# A minibinder on an L,D-transpeptidase domain

The starting design was an 86-residue minibinder with two strands, a long loop and two helices. It lay across its target, a Paenibacillaceae protein containing an L,D-transpeptidase catalytic domain.

Target sequence: MKTYTVAVGNPSTPTPVGEYKVVYKGKNWGPSFGPRWLGLNVPWGTYGIHGTNKPYSIGQHQSHGCIRMHNNDVIELFEMIPLGTKVTIYGHVLGDQYQDPRDLAEGNVGGDVQLIQSRLKSAGYFKGISNGKFRSDTTEAVKQFQRDHHLVQNGVVSIKVYEELGLME

Starting design: QRRRRPRYRIRLEPPPDSGPEVEIPMYGGPGHAGYISPDSTIEELEDYAEFVREMLRNPEPMPPEYRRLLEEQLRELEEELRRRRQ

Modelled complex:
């Protein structure tokens, strides 16, 4: 098993927690991306593992959510890692464990939206793709869930909705 | 050894017999929010929008699906910036 030093997203533009796959591999995408790009299938945005023209950022929180590597390291990784490789980004999908998760409503995107969509789908309320994009189909699913659970039918995933979905203690 | 386990990590697991497992340890970490969060400043969102614009100006061919996602991502960033400036 090999290990590498990387830069990851800032707290305000975090690298997305979850399970993905390498679906695209590219070369020479421009100075900011370095010599290689390994593209991930994150449903709500384009994220990847790539090189950099800012080597001082490696080891820091200084990316826009992508995973930055030293250029020699990403060249090595690119040669080892085929399309279809499973990529798990570990972390707290609902954010800081010492704070309540944010409220979610139409227009929100992220791994937390994807998680609530998957839970609503398992409960029989959401029929769409759990893509991390809170659109009107997610709003309708939340409202139907709220109705059946005697909550205010506002289409907003608040603490009570998180609790009823089993995502809170 | 407890100190050797990273607090956050990225693990790459190739299909069976097609390559080695790779683990990338990191300090600090990914969060729950996507590229737009309540904690993002206008300056951070503008910086990210410019990063996405750079990707769209990339001279290398981009798979159409990735281009479409970048274009949607940029549109959402610009809409959020408009909302915050009101």
């Amino acid at each position: 098993m090999k290990t590498y030093t990387v830069a990851v997203g800032n707290p305000s533009t975090p690298t997305p927690v979850g399970e993905y796959k390498v679906v695209y591999k590219g070369k020479n995408w421009g100075p900011s991306f370095g010599p290689r790009w390994l593209g991930l299938n994150v449903p709500w945005g384009t994220y990847g593992i790539h090189g950099t023209n800012k080597p001082y950022s490696i080891g820091q929180h200084q990316s826009h959510g992508c995973i930055r590597m030293h250029n020699n390291d990403v060249i090595e990784l690119f040669e080892m890692i085929p399309l279809g490789t499973k990529v798990t980004i570990y972390g707290h999908v609902l954010g800081d464990q010492y704070q309540d998760p944010r409220d979610l409503a139409e227009g929100n995107v992220g791994g937390d939206v994807q998680l609530i969509q998957s839970r609503l789908k398992s409960a029989g309320y959401f029929k769409g793709i759990s893509n991390g994009k809170f659109r009107s189909d997610t709003t309708e699913a939340v409202k139907q869930f709220q109705r059946d659970h005697h909550l205010v039918q506002n289409g907003v995933v608040s603490i009570k909705v998180y609790e009823e979905l089993g995502l809170m203690e | 050894q407890r100190r050797r386990r990273p607090r956050y990590r990225i693990r790459l697991e190739p299909p069976p017999d097609s390559g080695p497992e790779v683990e990338i340890p990191m300090y600090g970490g990914p969060g729950h929010a996507g590229y737009i969060s309540p904690d993002s400043t206008i300056e951070e969102l503008e910086d990210y929008a410019e990063f996405v614009r750079e990707m769209l100006r990339n001279p290398e061919p981009m798979p159409p699906e990735y281009r479409r996602l970048l274009e949607e991502q940029l549109r959402e960033l610009e809409e959020e910036l408009r909302r915050r400036r009101q």

The binder's first strand paired with the target's Lys86, Thr88 and Tyr90, and its second ran beside the target's N-terminal strand. The long loop reached the target's Val109. The first helix covered target Trp29 and Phe33, while the second lay near target Tyr24 and Thr46.

All structures and outcomes here were computed, with each effect judged from a model's assessment of the predicted interface, and none was measured. Mutations always refer to the binder, and each variant was compared with the baseline, the best design up to that point.

## The helices and surrounding loops

The first variant was Gly34Lys + Glu60Asn + Gln73Glu. Gly34 had made a backbone hydrogen bond with target Val109, Glu60 had grazed target Lys27, Asn28 and Trp29, and Gln73 had rested on target Gly45. The model judged it less likely to bind and could not place it reliably. Losing glycine's flexibility may have strained the loop, but the three mutations could not be separated.

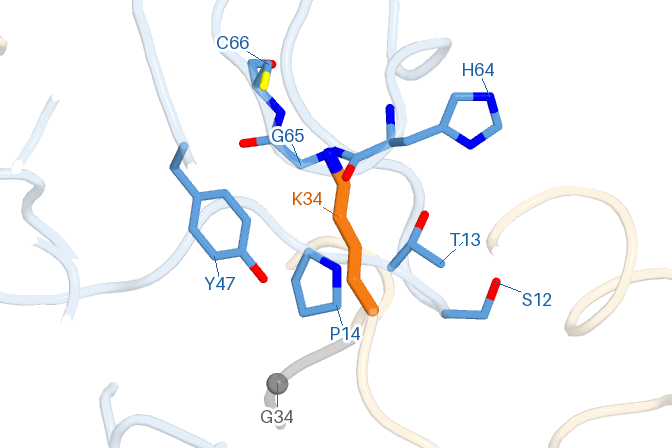
Gly34Lys overlaid on the earlier pose near target Tyr47, His64 and Cys66, with the old residue in gray, the new in orange and the target in blue. These views use one predicted model apiece and draw its polar contacts as dashes; the text follows the consensus of the predictions, so the two can differ.

Ile10Val + Tyr66Arg changed a strand residue lying against target Ile67 and Ile89, and a helix residue covering target Val23, Tyr24 and Thr46. The predicted likelihood of binding hardly moved. Valine kept the same partners, while arginine stayed on target Tyr24, reached Asn41 and hydrogen bonded to the backbone of Val42 and Gly45. Those polar contacts may have made up for the lost ring.

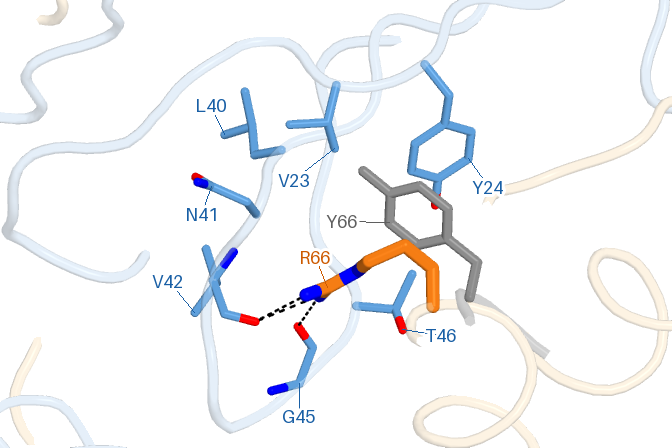
Tyr66Arg among target Tyr24, Asn41, Val42 and Gly45.

In Glu13Ala + Pro61Met + Tyr66Leu, the same tyrosine was replaced along with Glu13, which had a backbone pairing and a salt bridge with target Lys86, and Pro61, which had no consistent partner. This variant was less likely to bind, by the model, and had no dependable pose. Alanine cannot form the salt bridge, and leucine offers neither a ring nor arginine's hydrogen bonds, so either could have contributed.

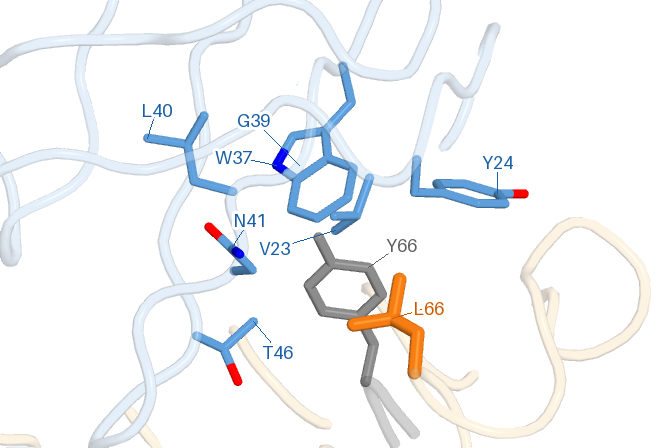
Tyr66Leu near target Val23, Tyr24 and Thr46.

Next came Pro20Asp + Tyr27Glu + Glu76Tyr. Pro20 had sat on target Met80, Tyr27 had brushed target His61, and Glu76 had formed a salt bridge with target Arg135. Binding became less likely in the prediction, and the binder's position was uncertain. A charge beside the methionine and the loss of an ion pair were both plausible costs.

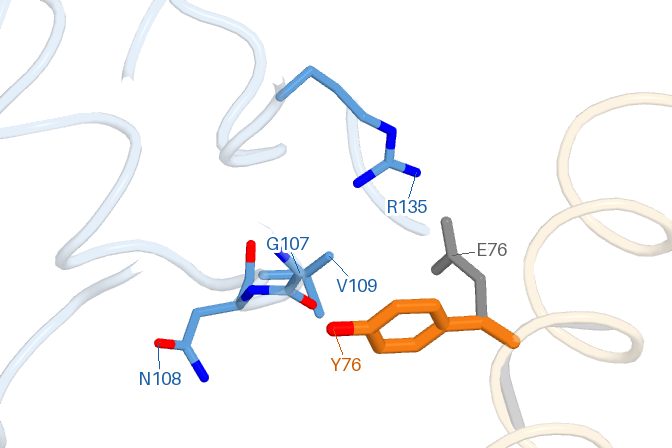
Glu76Tyr overlaid on the earlier pose, near target Asn108, Val109 and Arg135.

Pro38Ala + Glu54Gln altered a proline at the fringe of target Arg102 and a glutamate that hydrogen bonded to target Ser32 and leaned on Phe33. The model found it about as likely to bind as the baseline. Ala38 skimmed target Asn108, Gln54 only grazed the glutamate's partners, and the bond from binder Gly34 to target Val109 disappeared. These contacts apparently contributed little in this pose.

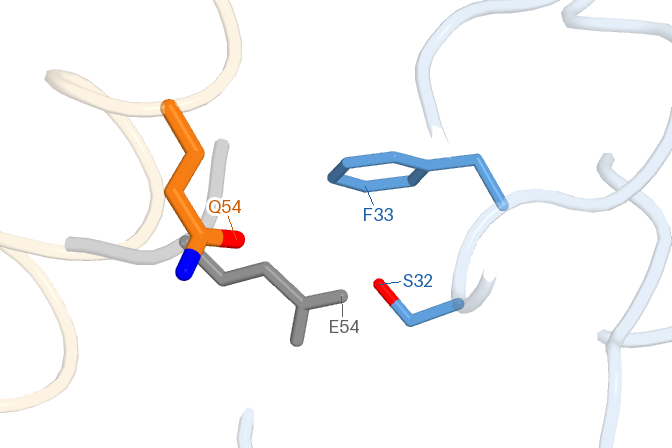
Glu54Gln beside target Ser32 and Phe33.

Pro63Lys + Glu72Lys replaced a proline resting on target Tyr24 and a glutamate paired with target Lys133. The pair left the binder less likely to bind, by the model, with no settled placement. Turning a salt bridge into neighboring positive charges could explain this, though Lys63 may also have suited its surroundings poorly.

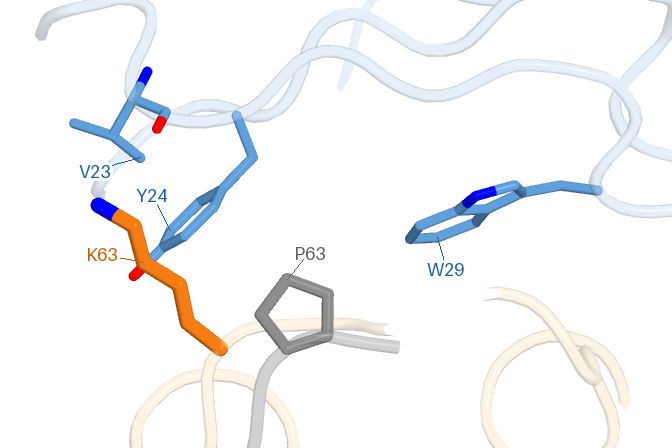
Pro63Lys overlaid on the earlier pose, near target Val23, Tyr24 and Trp29.

Tyr35Arg + Glu60Phe + Pro61Glu involved only loosely engaged residues. Tyr35 had lightly touched target Thr13, Trp44, Tyr47 and Val109, Glu60 had been at the edge of the target's Trp29 loop, and Pro61 had lacked a steady contact. The model rated binding less likely and gave no trustworthy arrangement. The old contacts did not explain this, and the starting design remained the baseline.

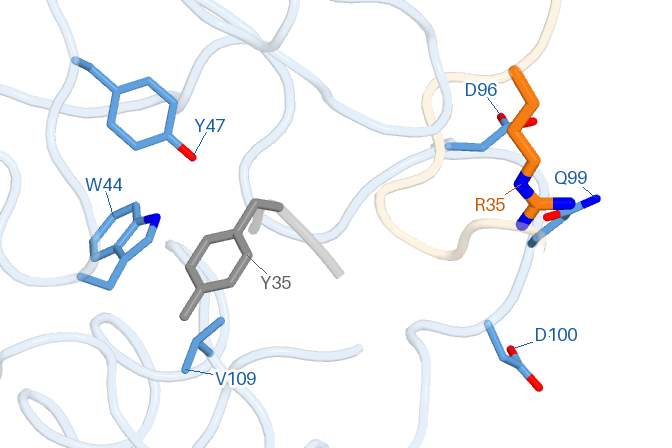
Tyr35Arg overlaid on the earlier pose, near target Trp44, Tyr47 and Val109.

## The second strand and the connecting loops

Pro25Phe + Pro63Leu exchanged a proline in the second strand, lying on target Thr3, and the loop proline on target Tyr24. This variant was far more likely to bind, by the model, and became the baseline. The binder shifted, with Phe25 staying on target Thr3 and making backbone hydrogen bonds with Tyr4 and Val6. Leu63 paired its backbone with target Val23 and lay against Val23 and Leu83. Binder Glu23 also gained a backbone bond with target Tyr4.

Proline has no amide hydrogen to donate, so removing it probably let the backbone pair more fully with the target's strands. Lysine had also freed that amide at position 63 without a predicted benefit, so the nonpolar side chain or the accompanying mutation presumably mattered too. Neither mutation was tested alone.

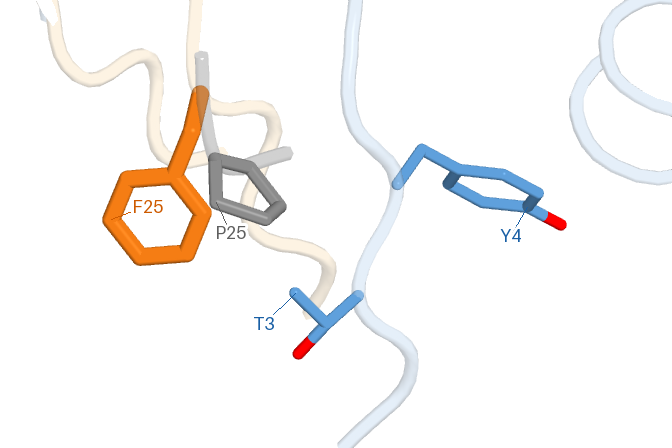
Pro25Phe alongside target Thr3 and Tyr4.

On this baseline, Ser18Glu + Pro30Ile + Met55Leu was tried. Ser18 had grazed target Met80 and Pro82. Pro30 had touched target Thr13 and Cys66, hydrogen bonding to Thr13 through its backbone, and Met55 had lain on target Tyr24 and Trp29. The model found binding more likely, and all three mutations were carried forward. Ile30 now sat against target Pro16 and Ile67, while Glu18 and Leu55 kept their predecessors' partners. A better nonpolar fit at position 30 was the most visible explanation, although it was not isolated.

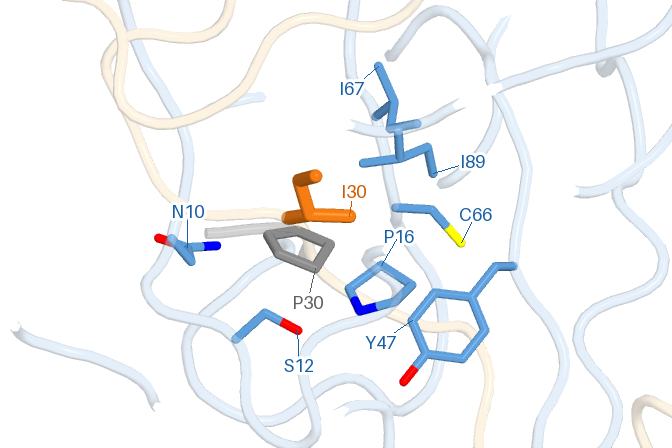
Pro30Ile among target Pro16, Cys66 and Ile67.

Glu60Met + Met62Leu + Tyr66Asn changed three residues gathered on target Tyr24, with Glu60 also touching target Gly26 and Tyr66 touching target Val23. By the model, it was much less likely to bind. Only Met60 stayed on the tyrosine, as Leu62 moved to target Thr46 and Asn66 to Gly45. The binder shifted, and its second strand lost backbone bonds with target Lys2 and Tyr4. The cluster may have helped hold the whole pose, with asparagine too short to do what tyrosine or arginine had done.

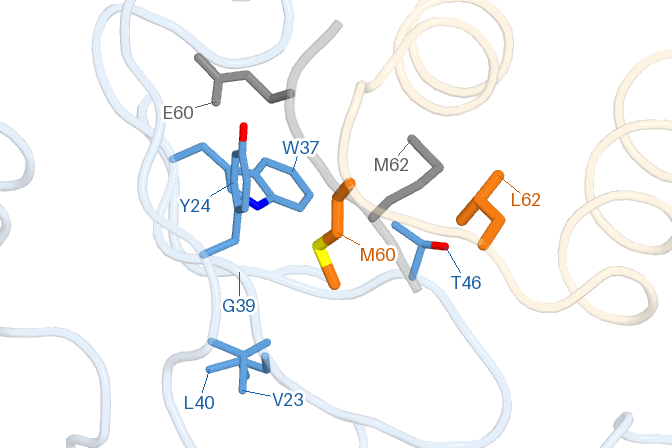
Glu60Met and Met62Leu near target Val23, Tyr24 and Thr46, with the old binder overlaid on the new pose.

## The first strand and the outer contacts

Tyr8Ser + Ile36Gln + Leu70Gln put polar residues at three sites. Tyr8 had covered target Thr15, Val17 and Gly91, whereas Ile36 had just reached target Trp44, Gly107 and Val109, and Leu70 had skimmed target Thr46. The predicted chance of binding fell sharply. Gln36 settled on target Val109 and Gln70 hydrogen bonded to target Thr46, but Ser8 held no steady contact. The pose moved, and binder Ile30 left target Pro16. The new contacts probably could not compensate for losing the tyrosine's broad surface.

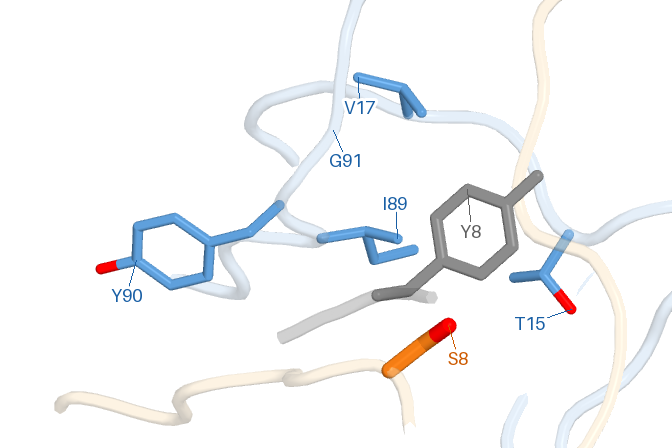
Tyr8Ser near target Thr15, Val17 and Gly91.

Pro64Glu + Gln73Met replaced a proline without a regular target partner and a glutamine that hydrogen bonded to target Thr46 and the Pro43 backbone. The variant was neither clearly more nor less likely to bind, by the model. Glu64 stayed free, Met73 rested on target Gly45, and binder Glu65 gained a hydrogen bond to target Asn41. The glutamine's bonds seemed replaceable, and the baseline was kept.

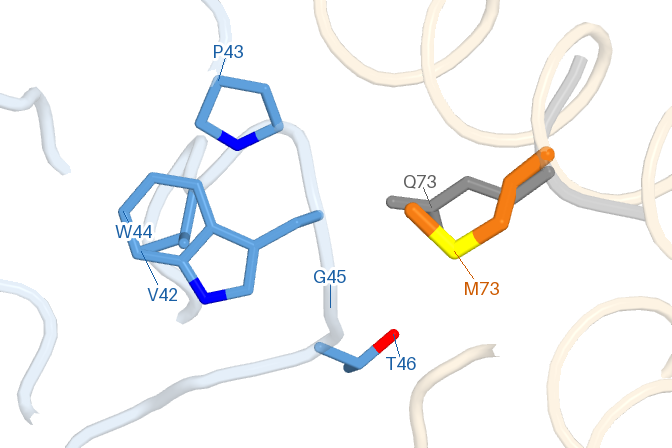
Gln73Met beside target Pro43, Gly45 and Thr46.

In Arg11Leu + Glu54Arg + Glu65Val, the old Arg11 had paired its backbone with target Thr88, and Glu54 had leaned on target Trp29. Glu65 had touched target Val23 and formed a salt bridge with Lys21. The model scored the result as less likely to bind. Leu11 kept the pairing and added contact with target Tyr90, and Arg54 stayed on target Trp29 and bonded to its backbone. Val65, however, had no lasting contact, which made the lost salt bridge the likeliest cost.

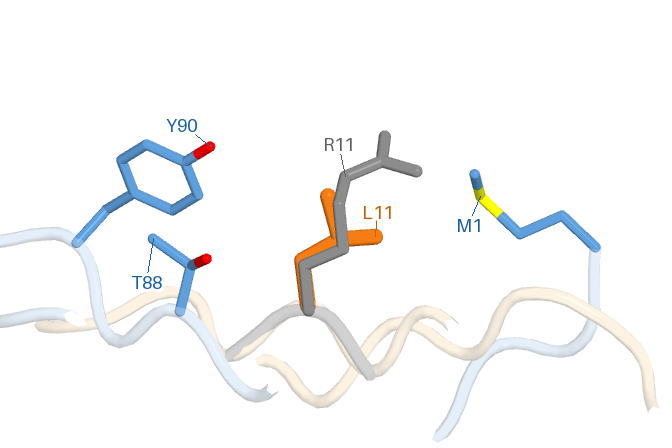
Arg11Leu near target Thr88 and Tyr90.

Tyr27His + Tyr35Phe + Leu63Glu came next. Tyr27 had lain on target Thr5 and Ala7 and paired with the Val6 backbone, and Tyr35 had touched target Thr13, Pro14 and Val109. Leu63 had paired with target Val23 and contacted Leu83. Binding was predicted to be less likely. In a shifted pose, His27 retained only target Thr5, and Phe35 moved to target Phe33, Thr46, His64 and Cys66. Glu63 still touched target Val23 but lost the backbone bond and Leu83. As with lysine earlier, a charge at position 63 may have been unwelcome, though the long loop had rearranged too.

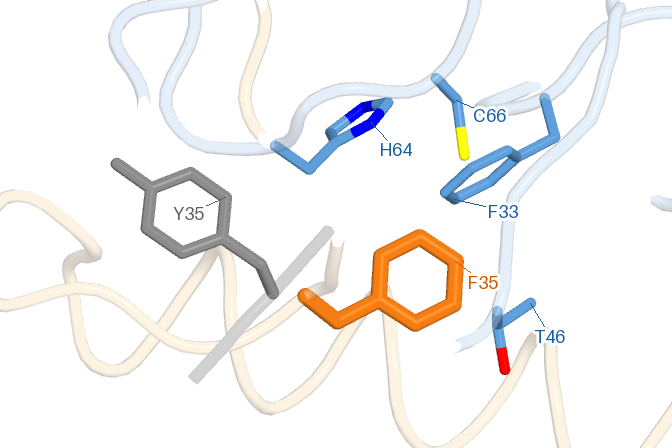
Tyr35Phe among target Phe33, Thr46, His64 and Cys66, with the old binder overlaid on the new pose.

Glu13Tyr + Asn58Asp changed the strand residue paired with target Lys86 and an asparagine that hydrogen bonded to target Tyr24 and lay on Trp29. The model put this variant far below the baseline in likelihood of binding. Asp58 kept both partners, but Tyr13 lost steady contact. The binder's first strand gave up its pairing with target Tyr90 and bonded to Tyr4 instead. Together with the earlier alanine variant, this suggested that glutamate helped position the strand, although the contacts did not show why.

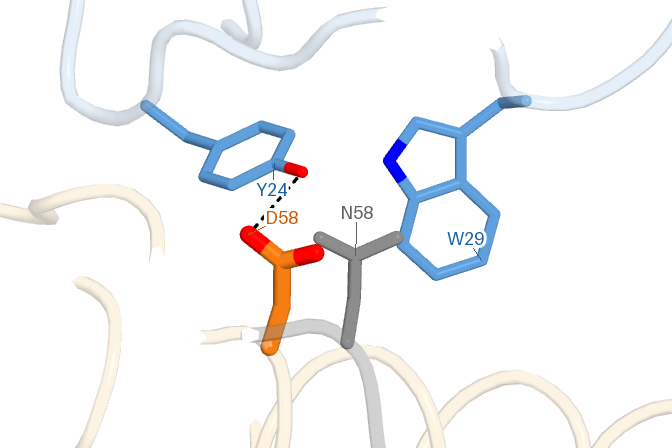
Asn58Asp beside target Tyr24 and Trp29.

## What the target wants from a binder

The best design carried Ser18Glu + Pro25Phe + Pro30Ile + Met55Leu + Pro63Leu. By the model, it was far more likely to bind than the starting design, and its interface was predicted with confidence.

Final design: QRRRRPRYRIRLEPPPDEGPEVEIFMYGGIGHAGYISPDSTIEELEDYAEFVRELLRNPEPMLPEYRRLLEEQLRELEEELRRRRQ

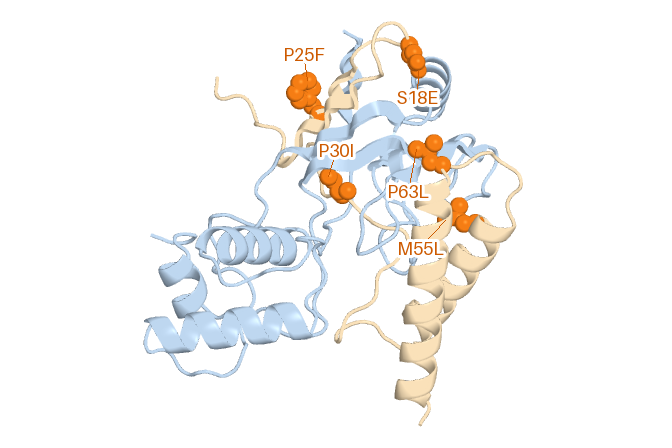
The final complex, with the target in pale blue, the binder in pale orange and the side chains that differ from the start as orange spheres.

The predictions favored backbone pairing along the target's exposed strand edges: binder residues 9 to 13 with target Lys86, Thr88 and Tyr90, residues 21 to 27 with target Lys2, Tyr4 and Val6, and residue 63 with target Val23. They also favored nonpolar side chains alongside, with Phe25 on target Thr3, Ile30 on target Pro16 and Ile67, and Leu63 on target Val23 and Leu83. The best-ranked designs kept binder Tyr8 over target Val17, Phe51 on target Trp29, and a large residue at 66 against target Tyr24. They also kept Glu13 near target Lys86 and Glu65 opposite target Lys21.

Positions 10, 38, 64 and 73 tolerated the substitutions Val, Ala, Glu and Met, respectively. The predictions argued against proline where a backbone must pair, charge at 63, small replacements at 8 or 66, and removing the acids that face the target's lysines and arginines. Because every variant combined mutations, these single-position preferences remain inferences.